Target, the DUF6894 domain-containing protein of Rhizobium rosettiformans: MFYFDIRTEVCTIPDVEGIFMPTADHAIREAQLAARDMVIEAIMRETAIDGTTIEVRDEAGNIVEAVPLTSVIKFGHPHSASGT

Starting binder, a 76-residue minibinder: SVKEYIKEFFERPEEIRRFLYEEYGVDIDELLKLSDKELIKELRKTFEKVRNDEKLPMEHKRLFKFAILRAQLIMQ

The two are predicted to dock like this:
Amino acid sequence: MFYFDIRTEVCTIPDVEGIFMPTADHAIREAQLAARDMVIEAIMRETAIDGTTIEVRDEAGNIVEAVPLTSVIKFGHPHSASGT
Amino acid sequence: SVKEYIKEFFERPEEIRRFLYEEYGVDIDELLKLSDKELIKELRKTFEKVRNDEKLPMEHKRLFKFAILRAQLIMQ
């Protein structure tokens, strides 16, 4: 059983119900997918992401992984020549 | 708003809304008539019923759970 708390700069929304996933790696992947969806929504709504993080927690209360929304954004390879 | 967010969520994807209606008799349009607090409460109860149902794919369970969490965040 895993829990997906949403932490922002001002509050944390606890996941009270949880959801069963067979492994921690599976739960981390689902959190990454959720973070991607939230980034897409923020882009579509033209809103700031504001340092929001999905925290994956196990039944013992241990944080298994923290997934900042920005962590799922992949930027292209900036050319070194464009750096200045 | 909470209600605009939830309404838009259940229109896209519609599959979750249809599943809840057909399998559990949950009508999202009726829930939208409640206060924001009661709407979130009823959505949480509904998630408890469906979280172990193998007929709902894991992707849809994730989407539904995070919609509830996002709605709670908006209400705050």

The site ran from a target helix bearing E30, D37, E41 and R45, across nonpolar strand residues F4, I6 and I54, to a loop spanning I13 to M21. The binder laid its fifth helix across this surface, flanked by its first and fourth. All structures and changes in binding described here were predicted, not measured.

The first round made binder substitutions E14->K, E48->A and R70->K. E14 had no steady target contact, E48 sat against the target's like-charged E17, and R70 touched target M38 and paired with E41. In silico, affinity improved over the start, and this became the working design. K70 kept the salt bridge, K14 stayed clear of the target, and A48 only grazed E17. Relief of charge repulsion is a plausible reason, though no substitution was tested alone.

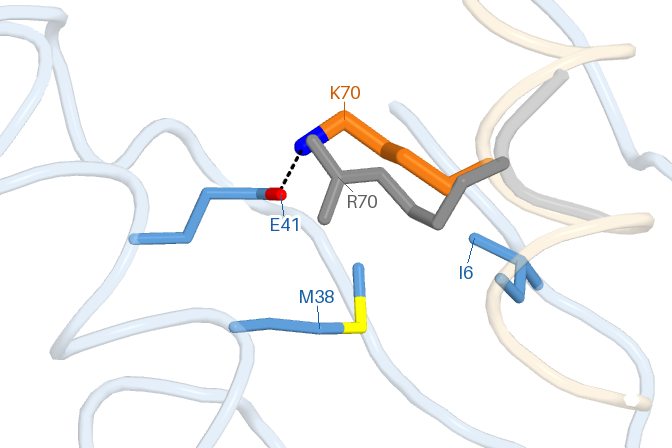
R70->K near target I6, M38 and E41, with the old side chain gray, the new one orange and target residues blue. The close-ups each come from a single predicted structure, whose polar contacts are dashed; the text counts only contacts that most of the models share.

Round two combined E8->K, L69->M and L73->K. Binder E8 had paired with target R45, while L69 lay against target I6 and D15, and L73 against T8 and I13. The variant was predicted to bind worse than the working design. M69 and K73 kept those neighbors, M69 adding I13, but K8 now faced R45. Turning an attraction into a repulsion probably contributed.

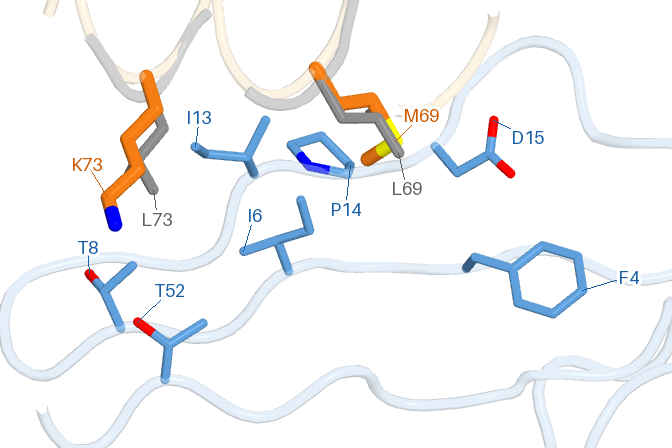
L69->M and L73->K among target I6, T8, I13 and D15.

Round three tried F66->I, replacing a ring nestled among target F4, I6, A34 and I54. The computed verdict was detrimental. I66 reached only A34 and M38, suggesting that the short, branched side chain could not fill the hollow as far as the strands.

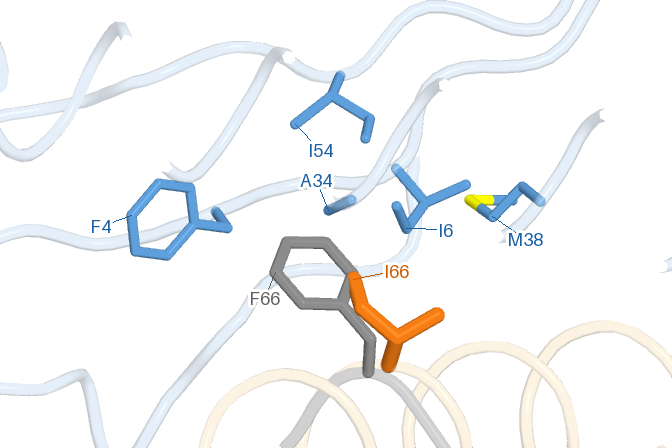
F66->I with target F4, I6, A34, M38 and I54.

In round four, Y5->S and F47->V replaced a tyrosine hydrogen-bonded to target E41 and a phenylalanine resting on target E17 and I19. Against the working design, the computed outcome was negative for binding. S5 made no lasting contact and V47 lost I19; either loss could have been responsible.

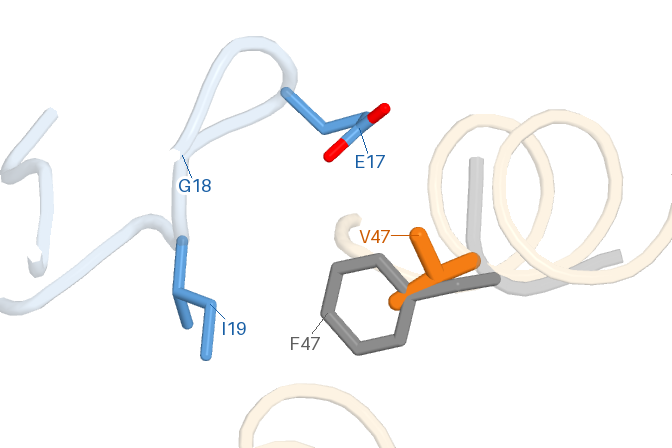
F47->V beside target E17, G18 and I19.

Round five brought E8->S, R51->K and M58->E. E8 had bridged to target R45, R51 had hydrogen-bonded to the target backbone at E17, and M58 had covered target I19 and M21. Together they were predicted to disfavor binding strongly. K51 kept the hydrogen bond, but S8 lost its partner and E58 merely brushed target F20. A carboxylate was probably a poor substitute for methionine on that greasy patch.

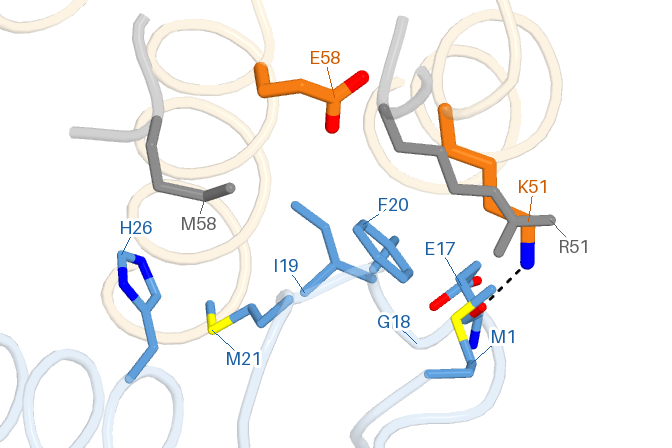
R51->K and M58->E near target E17, I19, F20 and M21.

Round six tested L69->F, at the leucine touching target I6 and D15. Predicted affinity fell far below that of the working design. The ring added target I13, but binder K65 lost its packing against D15 and Q76 slipped off I13, as though the extra bulk had displaced its neighbors.

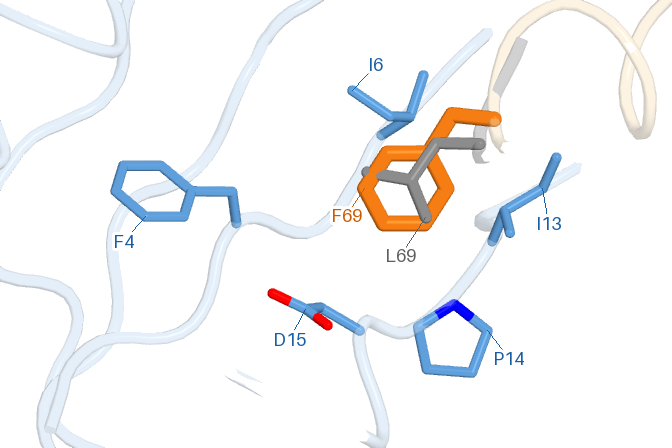
L69->F among target F4, I6, I13, P14 and D15.

Round seven paired E59->R with L63->K. E59 had no steady target contact, and L63 only skimmed target D37. The modelled interface bound better, and both were carried forward. K63 formed a salt bridge with D37, while R59 stayed unengaged; binder R51 also gained a hydrogen bond to the target's G18 backbone. Added positive charge may have suited the acidic surface, though the two effects cannot be separated.

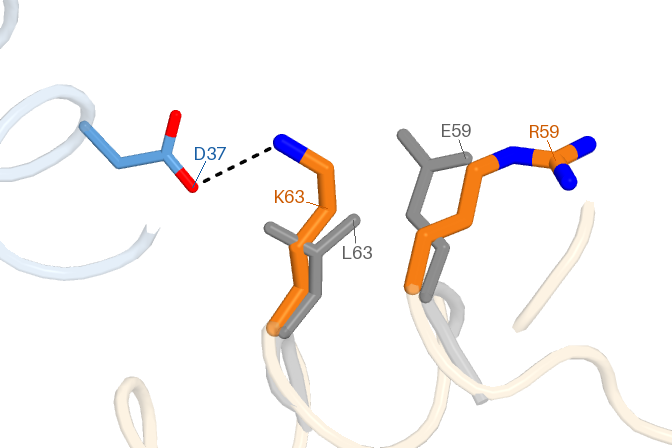
L63->K and E59->R with target D37.

Round eight made P13->N in a binder loop, where the proline had no regular contact with the target. The substitution was computed to be beneficial and joined the working design. N13 made no steady contact either, and binder L73 lost its touch on target I6, so the contacts do not explain the gain.

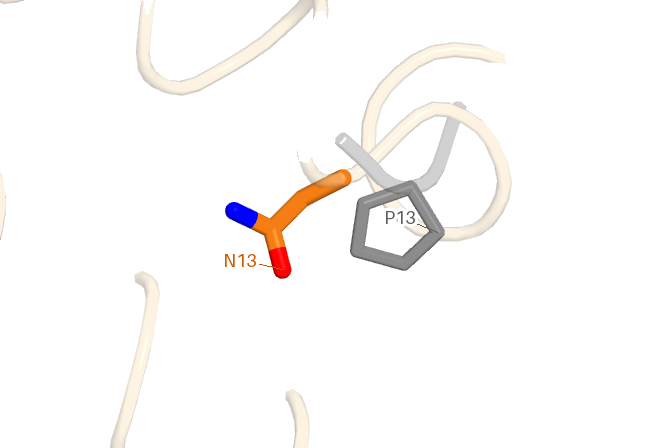
P13->N, with no target residue near enough to draw.

Round nine combined R12->Q, R51->L and L73->Q. R12 had leaned on target M44, R51 had bonded to the target backbone at E17 and G18, and L73 had met target T8 and I13. The computed outcome was strongly negative. Q73 kept its neighbors, but Q12 let go of M44, and L51, whose side chain cannot donate hydrogen bonds, hardly reached the loop. Those losses likely mattered.

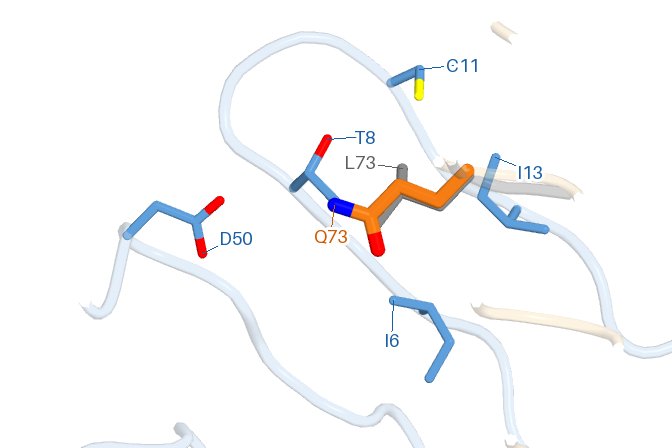
L73->Q near target I6, T8, C11 and I13.

Round ten applied Y5->R, R51->K and F66->Y, at residues engaging the target's E41, loop backbone and nonpolar hollow, respectively. The set was predicted to disfavor binding heavily. R5 paired with E41 but approached the like-charged target R45, K51 held E17 without G18, and Y66 lost F4. A hydroxyl may fit poorly in that hollow, but the blame cannot be assigned.

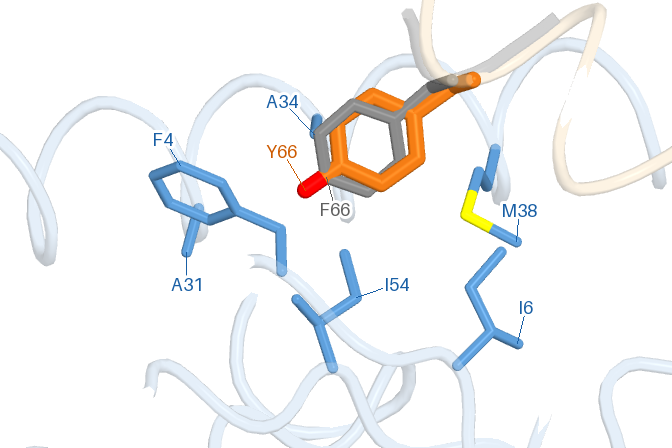
F66->Y with target F4, I6, A34, M38 and I54.

Round eleven tried Y5->K alone, again replacing the hydrogen-bonding partner of target E41. In silico, affinity was about on par with the working design, which kept its tyrosine. K5 formed a salt bridge with E41 but lay near target R45, so attraction and repulsion may have roughly cancelled.

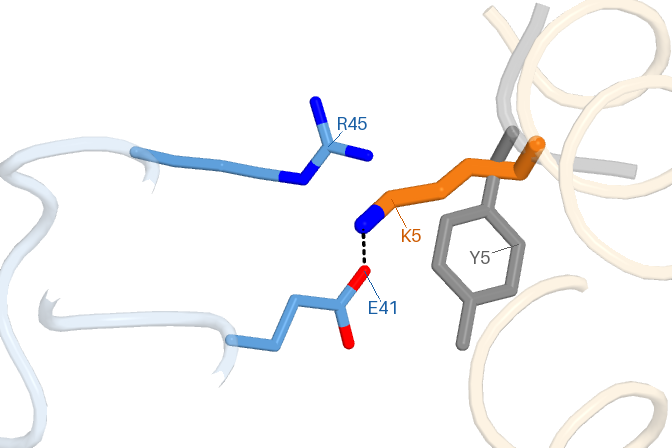
Y5->K with target E41 and R45.

In round twelve, R44->K and L69->I altered an arginine that touched target V16 and paired with E17, and the leucine over target I6 and D15. The variant was predicted to bind far worse. K44 made no stable contact, and I69 retained only I6. Although both looked conservative, lysine's shorter reach and isoleucine's different branching may each have cost something.

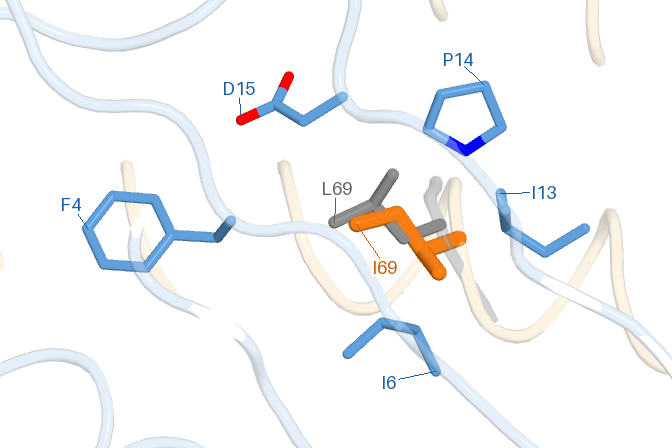
L69->I among target F4, I6, I13, P14 and D15.

Round thirteen made R44->K, R62->E and K65->M. R44 had formed a salt bridge with target E17, R62 with target E30 and D37, and K65 with target D15. The computed verdict was severely detrimental. The variant could not be placed on the target with confidence, so its contacts are unknown. Reversing one positive charge and removing another, opposite these acids, is a likely cause.

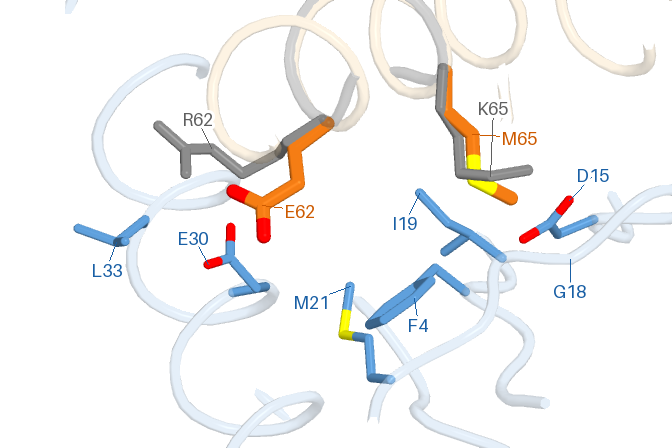
K65->M and R62->E, laid onto the earlier design's pose, near target D15, G18, I19, E30 and L33.

Round fourteen tested F66->M, at the ring contacting target F4, I6, A34 and I54. Relative to the working design, the computed outcome was negative. M66 kept all but F4, and binder K65 came away from target G18 and I19. As with isoleucine, a nonpolar chain apparently could not match the phenyl ring's fit.

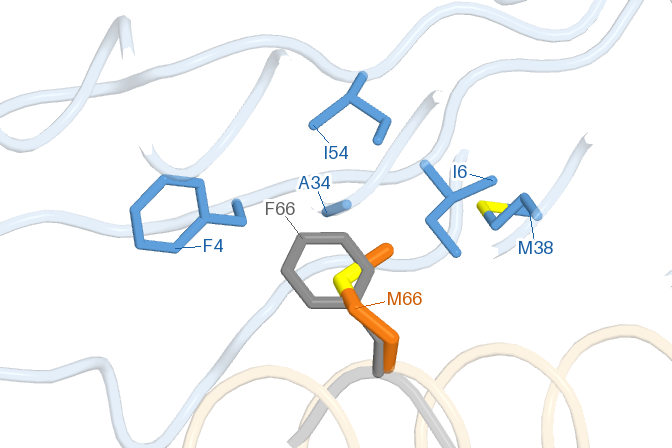
F66->M with target F4, I6, A34, M38 and I54.

Round fifteen combined F47->V with L69->Y. F47 had rested on target E17 and I19, and L69 on target I6 and D15. The pair was predicted to disfavor binding sharply. Y69 gained hydrogen bonds to D15 and the target's F4 backbone, but V47 again lost I19. The new bonds seemingly could not offset that loss, the bulk of a ring at 69, or both.

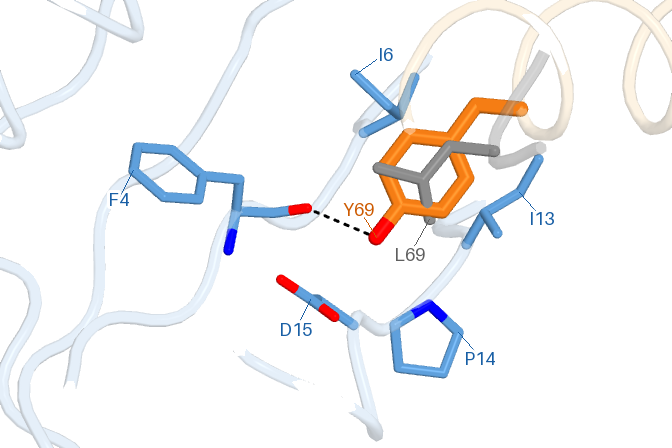
L69->Y among target F4, I6, I13, P14 and D15.

Round sixteen introduced R44->Q, Q72->F and Q76->A. R44 had engaged target V16 and E17, and both glutamines had touched target I13. Predicted affinity declined steeply. Q44 traded the salt bridge for a hydrogen bond, F72 stayed on I13, and A76 lost contact. The weaker hold on both parts of the loop may explain the drop.

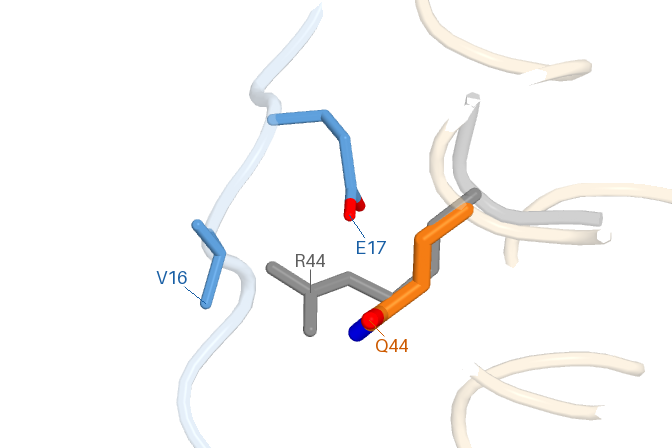
R44->Q beside target V16 and E17.

The best design was the one from round eight, carrying P13->N, E14->K, E48->A, E59->R, L63->K and R70->K. It was predicted to bind far better than the start, with a confidently modelled interface, although the K63 bridge to target D37 was not among its steady contacts.

Final binder: SVKEYIKEFFERNKEIRRFLYEEYGVDIDELLKLSDKELIKELRKTFAKVRNDEKLPMRHKRKFKFAILKAQLIMQ

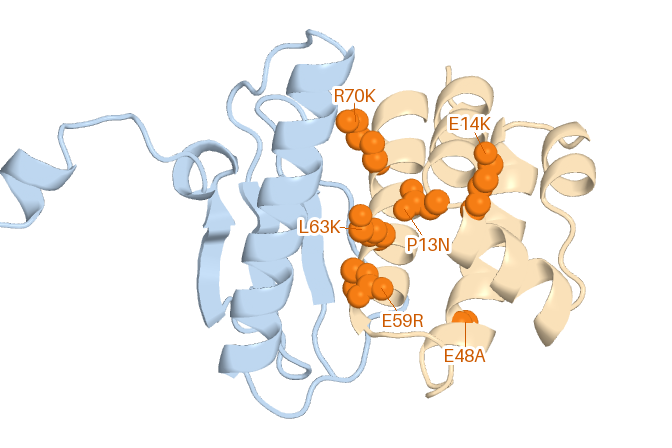
The whole final complex, target pale blue and binder pale orange, with side chains differing from the start as orange spheres.

For this target, the predictions favor a closely fitted nonpolar center ringed by positive charge. The firmest evidence was for phenylalanine at binder position 66, in the hollow of target F4, I6, A34 and I54, and for leucine rather than a ring at 69. Combined substitutions suggested keeping the large nonpolar F47 and M58 over target I19, and L73, Q72 and Q76 along I13.

Around that center, they favor binder R44, R62, K65 and K70 facing the target's acids, and R51 donating hydrogen bonds to its loop backbone. Binder E8 supplies the opposite charge for target R45, while position 5 accepts tyrosine or lysine beside E41. What they discourage is acidic side chains near target E17, E30 or D37, charge on the I19 and M21 patch, and reshaping the center, where even added contacts did not ensure better predicted binding.